The target is a helix-turn-helix transcriptional regulator from Lactobacillaceae, or possibly one domain of it.

Target sequence: MGISEKIKQCRKQKNLTQKDLADELHLSRKTISGWENGRGYPDIKSITQLSDIFGISVDDLLRDDNLLEHYADQDKRSLLANKIAQLHII

Starting antibody Fv, numbered sequentially along its heavy (H:) and light (L:) chains: VH: EVKLVESGGGLVQPGGSLKLSCAASGITLSDYAMSWVRQTPEKRLEWVAYINRRGTVTYYPDTVKGRFTISRDNAKNSLYLQMSSLRSEDTAMYYCAREDVSDKDDNALDVWGAGTTVTVSS VL: DIQMTQSPSSLSASLGGKVTITCKASQDLDKELAWYQHKPGKGPRLLIQYGSKLAPDIPSRFTGSGSGRDYSFSISNLEPEDIAIYYCLQLERPYTFGGGTQLEIK

This is the structural model for those sequences.
């Protein structure tokens, strides 16, 4: 299960809206919607916060995802680049 | 019928304190994020506080940060604004307003009270 | 902070006419913009949300449009009850309002 589906599933299990999650992370609702629809990836700070909010380990959150390669190949030039970012495990 | 009623306004000296209340009826306030917005004597609207529906996250503009505290009591269906270190520029009509937090892109401050007046004057 | 420049500050128009009010943002809003009507003794009334979506129970003679930084709001077939102050609101934090437009009917 990829990170986009994990975020969505865990958020719904906690009975949180995207706005609720965005408020807890100090992000926009559109950022959360983007993660859930594959248009961006959480940064490392956000992964830690998601782990705490959802009550699951970082390992369980990242399992079966290419997110680690994304962090290794990080590019932060524009907001548009976030929705084409790809994670690839080395 | 959905209704928000503000109270607790009045005349206060600079440096003083005031606590505003907003009582909701016809809705379950815990389903909504809430804000306080003020209208100055110059007829400008200024957002001054936000609280999420669970009360775990608050936001303030720099103009009031450290002086105003928004809080909610969902069991009493009520919202509060504690104001301290009041200044003459805080003189305004204060409104409470609710925000729909659904996953739609069309969120807005959709229901407002009629306001309560705060006057800060020496 | 996002600055909202609302124009004009005041308007006078005839019954049955049409008026247009604009708001320009200092940065792109992605349609996170609403329009409000405010009358003395009452709270603001939501008219338009998400740049162009008519709020519930609002007559279709109120319209909104725009994208990016540039947004417009129009009232057609003006009625006496339209005398009010109108505001735009951008919904990024911190929330900021336009300076307002006083509408008179003559």
């Amino acid at each position: 299960m990829g990170i986009s589906e994990k975020i969505k599933q865990c958020r719904k299990q906690k009975n949180l809206t995207q706005k609720d999650l965005a408020d807890e992370l100090h992000l926009s609702r559109k950022t959360i919607s983007g993660w859930e629809n594959g248009r961006g990836y959480p940064d490392i700070k956000s992964i830690t916060q998601l782990s705490d909010i959802f009550g699951i380990s970082v390992d369980d959150l990242l399992r079966d995802d290419n997110l680690l390669e994304h962090y290794a190949d990080q590019d932060k030039r524009s907001l548009l680049a976030n929705k084409i970012a790809q994670l690839h495990i080395i | 019928e959905v209704k928000l009623v503000e109270s607790g306004g009045g005349l206060v000296q600079p440096g003083g304190s005031l606590k505003l209340s907003c009582a909701a009826s016809g809705i379950t306030l815990s389903d909504y994020a809430m804000s306080w917005v003020r209208q100055t004597p110059e007829k400008r609207l200024e957002w001054v506080a936000y609280i999420n529906r669970r009360g775990t996250v608050t936001y303030y503009p720099d103009t009031v940060k450290g002086r105003f505290t928004i809080s909610r009591d969902n069991a009493k269906n009520s919202l509060y604004l504690q104001m301290s270190s009041l200044r003459s520029e805080d003189t305004a009509m204060y409104y409470c307003a609710r925000e729909d937090v659904s996953d739609k892109d069309d969120n807005a401050l959709d229901v407002w009270g009629a306001g309560t007046t705060v006057t800060v004057s020496s | 902070d996002i600055q909202m420049t609302q124009s004009p500050s005041s308007l006078s128009a005839s019954l049955g006419g049409k008026v247009t009010i604009t708001c320009k943002a200092s940065q792109d809003l992605d349609k996170e913009l609403a329009w409000y009507q405010h009358k003395p003794g009452k709270g603001p009334r939501l008219l338009i949300q998400y740049g162009s979506k008519l709020a519930p129970d609002i007559p279709s003679r109120f319209t909104g449009s725009g994208s990016g930084r540039d947004y417009s709001f129009s009232i057609s077939n003006l009625e006496p009850e339209d005398i009010a102050i109108y505001y735009c609101l951008q919904l990024e934090r911190p929330y900021t309002f336009g300076g307002g437009t006083q509408l008179e009917i003559k």

All structures and binding outcomes here are computed predictions, and none comes from an assay.

## Step 1

The mutations are D to R at position H:105 and R to M at position L:93. In CDR-H3, H:D105 forms a salt bridge with target R29. In CDR-L3, L:R93 forms one with target D23 but lies near the like charge of K19.

Predicted affinity increases over the starting design, and the double mutant becomes the parent sequence. H:R105 rests against R29 despite their shared charge, and L:M93 only grazes K19. Relieving repulsion at K19 may outweigh the lost salt bridges, but this step cannot separate the two mutations.

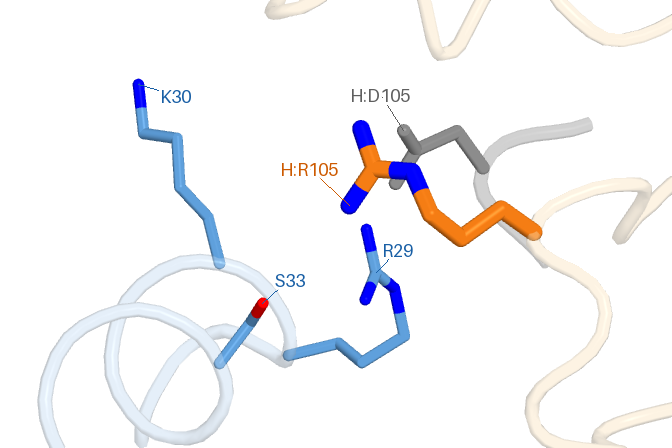
D to R at position H:105 near target R29, K30 and S33, with the old side chain gray, the new one orange and target residues blue. Here and below, any dashes link polar atoms that lie close in one sampled model; the text counts only contacts that most of the models share.

## Step 2

The mutation is P to Y at position L:94, where the CDR-L3 proline makes no lasting contact with the target.

The variant is predicted to engage the target more strongly than the parent sequence does, and it is carried forward. L:Y94 hydrogen-bonds to target D23, H:Y59 gains hydrogen bonds to H26 and the D23 backbone, and L:M93 now lies against L27. Tyrosine probably supplies both the reach and the donor group that proline lacks.

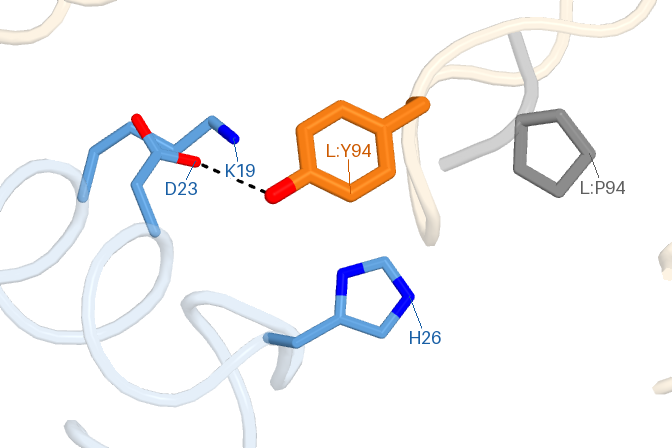
P to Y at position L:94, with target K19, D23 and H26.

## Step 3

The mutation is R to F at position H:54 in CDR-H2. The arginine only brushes target K14, N15 and L16.

The modelled grip on the target tightens, and this variant becomes the parent sequence. H:F54 lies against target L16 and D20. A flat, nonpolar ring likely covers the exposed leucine better than a flexible, charged side chain does.

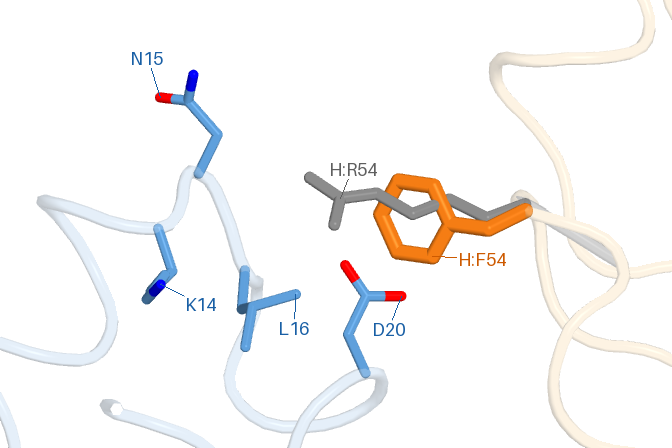
R to F at position H:54, with target K14, N15, L16 and D20.

## Step 4

The mutation is R to D at position H:105, restoring the original residue. The arginine sits near the like charge of target R29.

Predicted binding stays about level, and the parent sequence is retained. The salt bridge to R29 returns, and the H:K104 backbone also hydrogen-bonds to that residue. Charge here seems to matter little, which suggests that the gain in step 1 came mainly from L:M93.

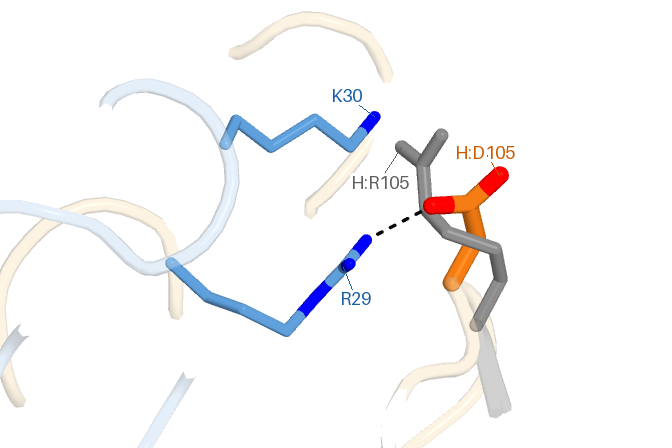
R to D at position H:105, with target R29 and K30.

## Step 5

The mutations are R to H at position H:53 and V to W at position H:101. In CDR-H2, H:R53 forms a salt bridge with target D20 and a hydrogen bond to the N15 backbone. In CDR-H3, H:V101 lies against K19, and its backbone hydrogen-bonds to T17.

Introducing the pair sharply lowers predicted affinity, and it is discarded. No reliable binding pose emerges. Histidine lacks arginine's reach and dependable charge, while tryptophan may crowd the valine site; either could be responsible.

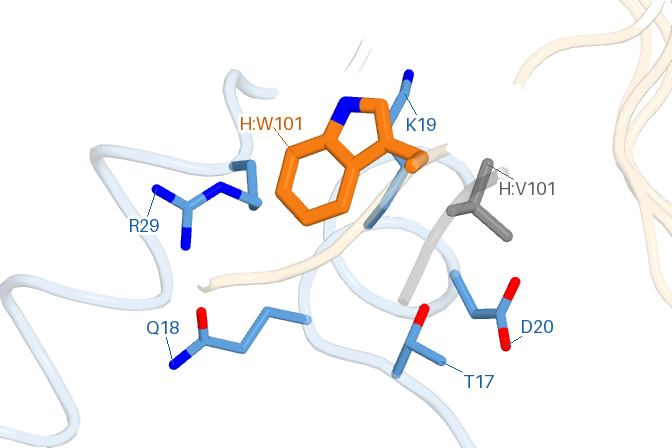
V to W at position H:101, laid onto the parent's pose, with target T17, Q18, K19, D20 and R29.

## Step 6

The mutation is Y to L at position L:94. The tyrosine hydrogen-bonds to target D23 and rests against H26.

Predicted affinity decreases relative to the parent sequence, which is kept. Leucine finds no stable contact, and both H:Y59 and L:M93 lose their packing against target H26. Hydrophobic bulk alone appears insufficient, and the tyrosine may also help seat its neighbors.

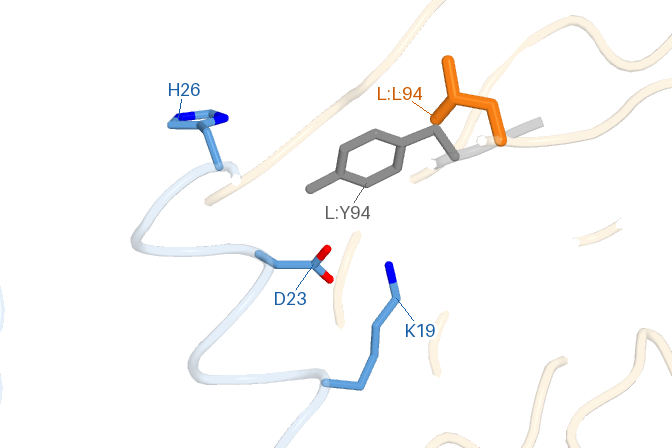
Y to L at position L:94, with target K19, D23 and H26.

## Step 7

The mutations are R to S at position H:53 and Y to G at position H:59, both in CDR-H2. H:R53 bonds to target D20 and the N15 backbone. H:Y59 packs against D23 and H26, hydrogen-bonding to the backbone of the first and to the second.

The variant is predicted to engage the target far less strongly than the parent sequence does, and it is dropped. It cannot be placed on the target with confidence. Shortening both side chains plausibly removes two anchors at once, though their shares are unresolved.

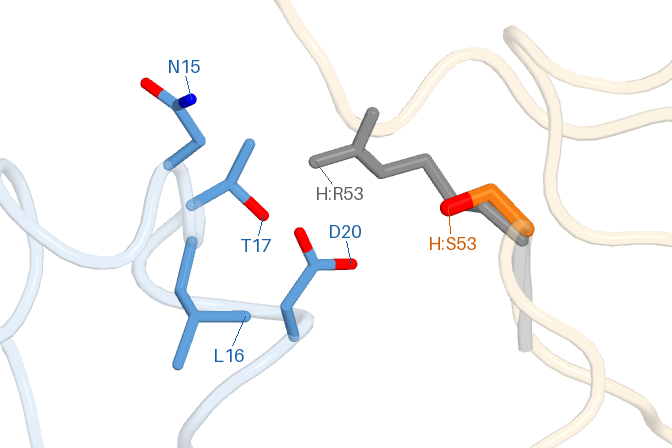
R to S at position H:53, laid onto the parent's pose, with target N15, L16, T17 and D20.

## Step 8

The mutation is V to I at position H:101. The valine touches target K19 and makes a backbone hydrogen bond to T17.

The computed grip loosens, so valine stays. Isoleucine keeps both interactions, and the contacts therefore do not explain the decline. The site may have little room for an extra carbon.

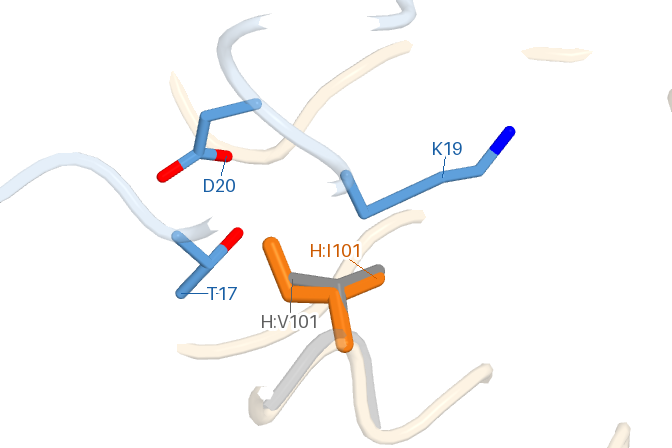
V to I at position H:101, with target T17, K19 and D20.

## Step 9

The mutations are F to H at position H:54 and D to Y at position H:103. H:F54 covers target L16 and D20. In CDR-H3, H:D103 forms a salt bridge with R11, contacts T17 and Q18, and hydrogen-bonds to the Q18 backbone.

Predicted binding drops steeply, and the parent sequence stands. The model gives no dependable pose. Histidine makes the ring facing target L16 more polar, and tyrosine replaces a compact negative charge with bulk; either or both may account for the loss.

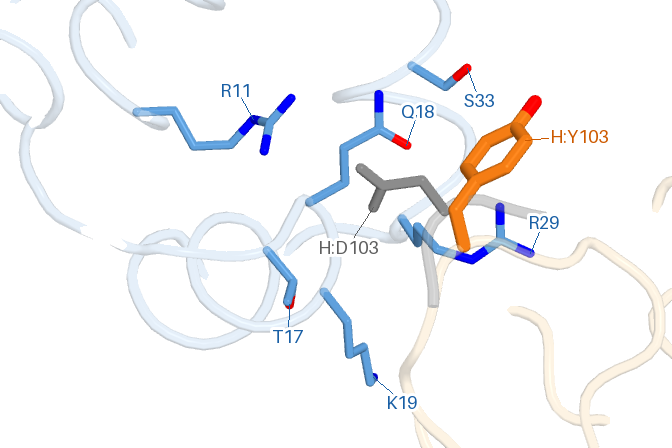
D to Y at position H:103, with target R11, T17, Q18, K19 and R29.

## Step 10

The mutations are E to D at position H:99 and M to T at position L:93. H:E99 in CDR-H3 makes only marginal contact with target K19, whereas L:M93 lies along the target loop at H26, L27 and S28.

Introducing these mutations greatly lowers predicted affinity, and neither is kept. Neither new residue holds a contact, and L:Y94 loses target D23 and H26. New hydrogen bonds from H:N52 and H:T56 to E24 do not compensate. Both replacements may be too short, but their effects are not separated.

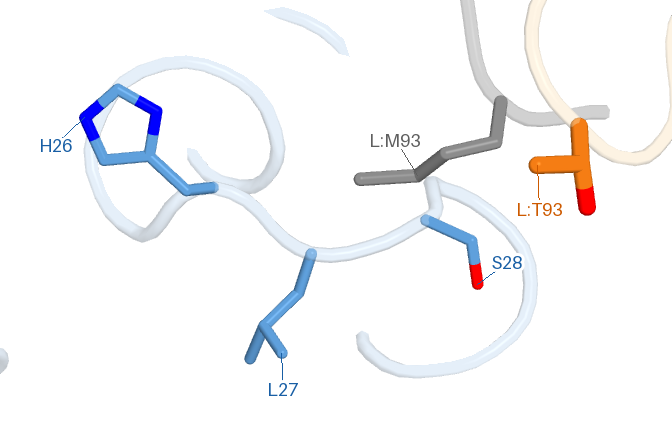
M to T at position L:93, with target H26, L27 and S28.

## Step 11

The mutation is Y to K at position H:50 in CDR-H2. The tyrosine rests against target D23 and hydrogen-bonds to it.

Predicted affinity decreases greatly, leaving the parent sequence unchanged. Lysine forms a salt bridge with D23 but comes close to target K19, and L:Y94 loses its hydrogen bond to D23. As with the original L:R93, a positive charge that reaches D23 probably pays for the neighboring lysine.

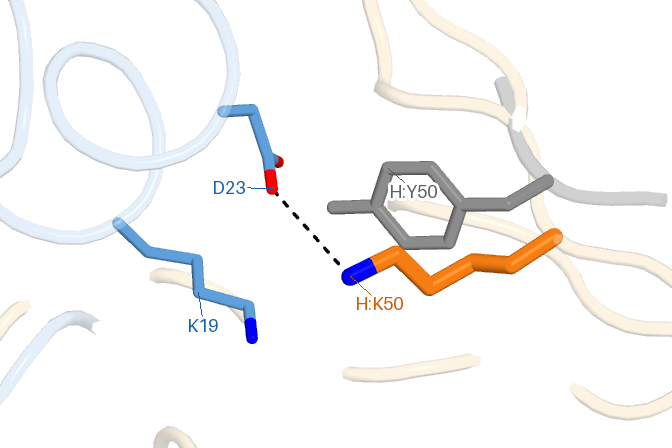
Y to K at position H:50, with target K19 and D23.

## Step 12

The mutations are V to N at position H:57 and M to Y at position L:93. H:V57 in CDR-H2 sits against target D23 and E24, and L:M93 contacts H26, L27 and S28.

The variant is expected to engage the target much less strongly than the parent sequence does, and it is set aside. Asparagine keeps valine's contacts. L:Y93 still touches target L27 and S28, but neither it nor L:Y94 packs against H26. A rigid ring may follow this loop less well than methionine, although the added polarity at H:57 could also contribute.

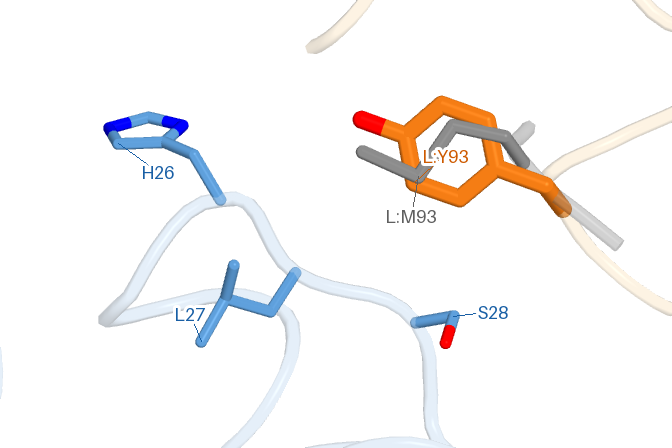
M to Y at position L:93, with target H26, L27 and S28.

## Step 13

The mutation is R to G at position H:53. The arginine links target D20, through a salt bridge, with the N15 backbone.

The predicted grip loosens drastically, and arginine is retained. No credible pose is found. This single mutation points to H:R53 as an anchor, although glycine may also make the loop more flexible. Loss of the arginine could thus be enough to explain steps 5 and 7.

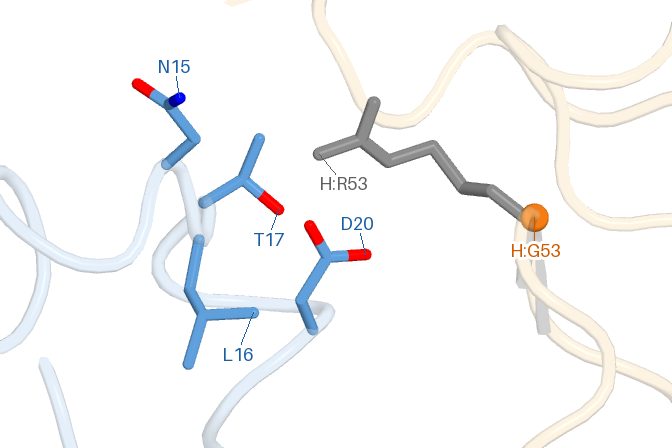
R to G at position H:53, laid onto the parent's pose, with target N15, L16, T17 and D20.

## Step 14

The mutation is Y to H at position H:50, where tyrosine both contacts and hydrogen-bonds to target D23.

Computed binding drops, and the mutation is not adopted. Histidine preserves both interactions, but CDR-H3 contacts change: H:E99 gains a salt bridge with target K19, while H:V101 and H:D103 lose interactions with T17. The smaller ring may shift how the binder sits, though the mixed gains and losses leave the cause uncertain.

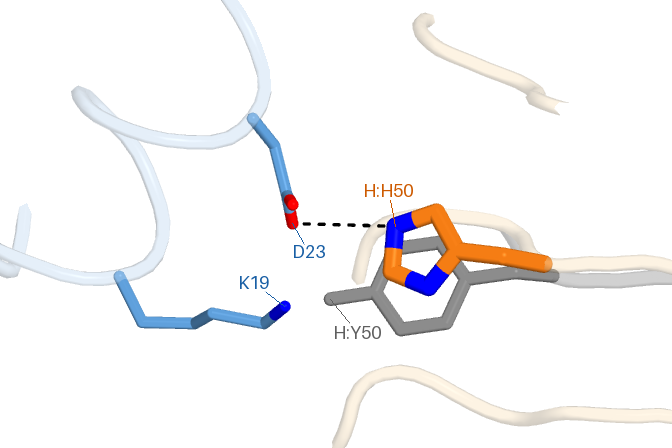
Y to H at position H:50, with target K19 and D23.

## Step 15

The mutations are S to R at position H:102 and Y to H at position L:94. H:S102 in CDR-H3 scarcely reaches target T17, while L:Y94 hydrogen-bonds to D23 and contacts H26.

Introducing the two lowers predicted affinity by a wide margin, so the parent sequence remains. H:R102 settles against T17, but adjacent H:D103 loses its bonds to R11 and the Q18 backbone. L:H94 makes no persistent contact. Arginine may displace its neighbor and histidine may fall short of D23, and neither effect is isolated.

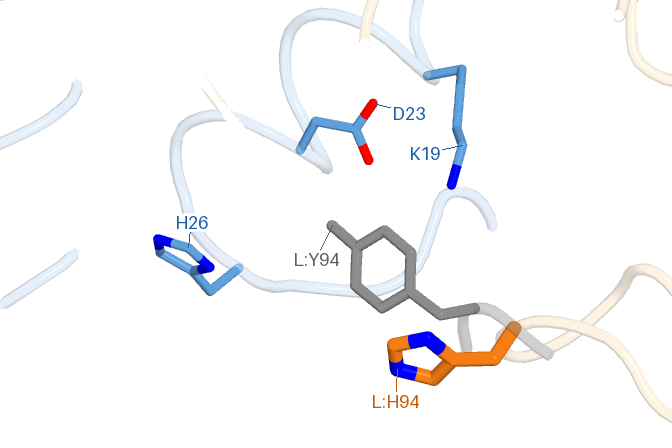
Y to H at position L:94, with target K19, D23 and H26.

## Step 16

The mutation is Y to W at position H:59. The tyrosine packs against target D23 and H26 and hydrogen-bonds to H26 and the D23 backbone.

Modelled affinity decreases against the parent sequence, which is retained. Tryptophan keeps only the packing on D23, and L:Y94 loses both of its target contacts. The larger ring lacks a hydroxyl and probably disturbs the way the two tyrosines share this site.

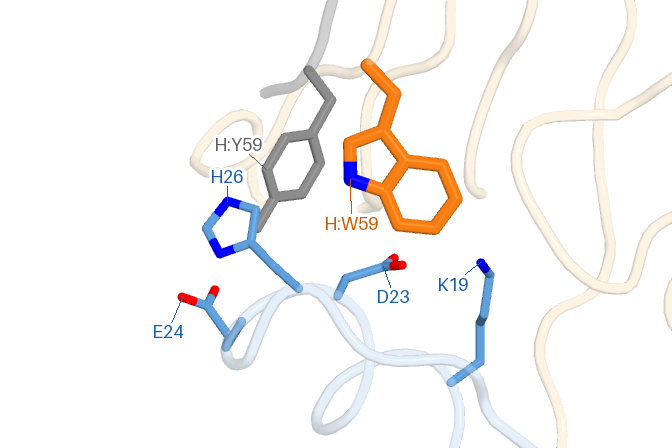
Y to W at position H:59, with target K19, D23, E24 and H26.

## Step 17

The mutation is F to I at position H:54, where the ring lies over target L16 and D20.

The variant is predicted to engage the target far less strongly than the parent sequence does, and it is discarded. Isoleucine makes no sustained contact, and L:M93 loses target H26. Nonpolar character alone seems inadequate; the reach and flat face of phenylalanine likely matter too.

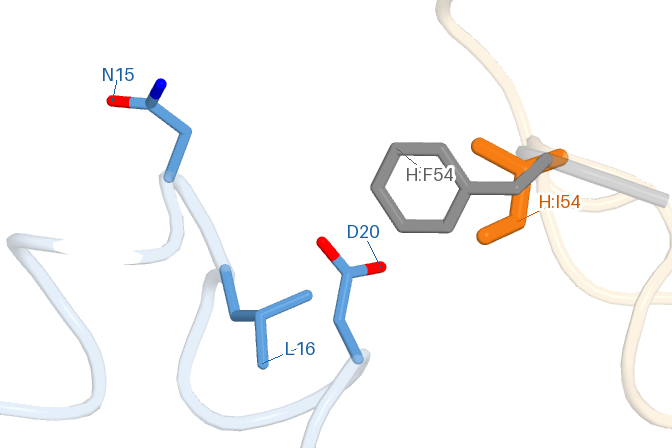
F to I at position H:54, with target N15, L16 and D20.

## Final design and target preferences

The best design is the one from step 3. It carries R to F at position H:54, D to R at position H:105, R to M at position L:93 and P to Y at position L:94. Its modelled interface is confident, and it is predicted to bind far better than the starting design.

Final sequence: VH: EVKLVESGGGLVQPGGSLKLSCAASGITLSDYAMSWVRQTPEKRLEWVAYINRFGTVTYYPDTVKGRFTISRDNAKNSLYLQMSSLRSEDTAMYYCAREDVSDKRDNALDVWGAGTTVTVSS VL: DIQMTQSPSSLSASLGGKVTITCKASQDLDKELAWYQHKPGKGPRLLIQYGSKLAPDIPSRFTGSGSGRDYSFSISNLEPEDIAIYYCLQLEMYYTFGGGTQLEIK

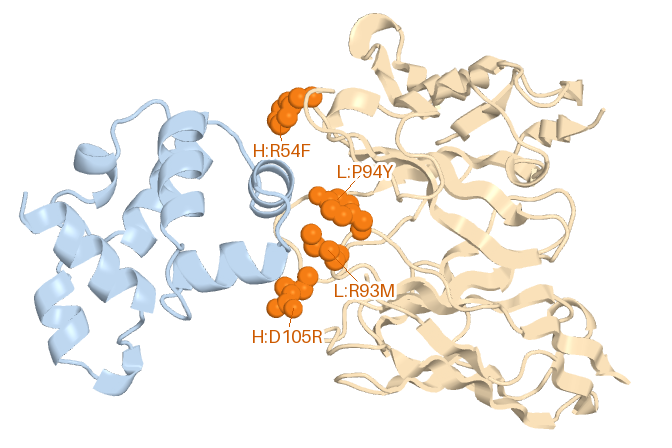
The final complex, with the target pale blue, the binder pale orange and side chains that differ from the start as orange spheres.

The predictions favor uncharged, hydrogen-bonding aromatics around target D23 and H26, with tyrosine the best residue tried at H:50, H:59 and L:94. Near target N15, L16 and D20, they favor a long, positive arginine at H:53 beside a flat, nonpolar phenylalanine at H:54. At H:101, against target K19, compact valine is preferred. Flexible methionine at L:93, aspartate at H:103 facing target R11, and valine at H:57 also appear worth keeping, although their replacements were tested only in pairs. H:105 accepts either aspartate or arginine.

The predictions disfavor a positive charge that approaches target K19 on its way to D23, truncation of H:R53, a larger side chain at H:101 or H:59, and aliphatic substitutes for the rings at H:54 and L:94. An added salt bridge does not by itself improve predicted binding to this target.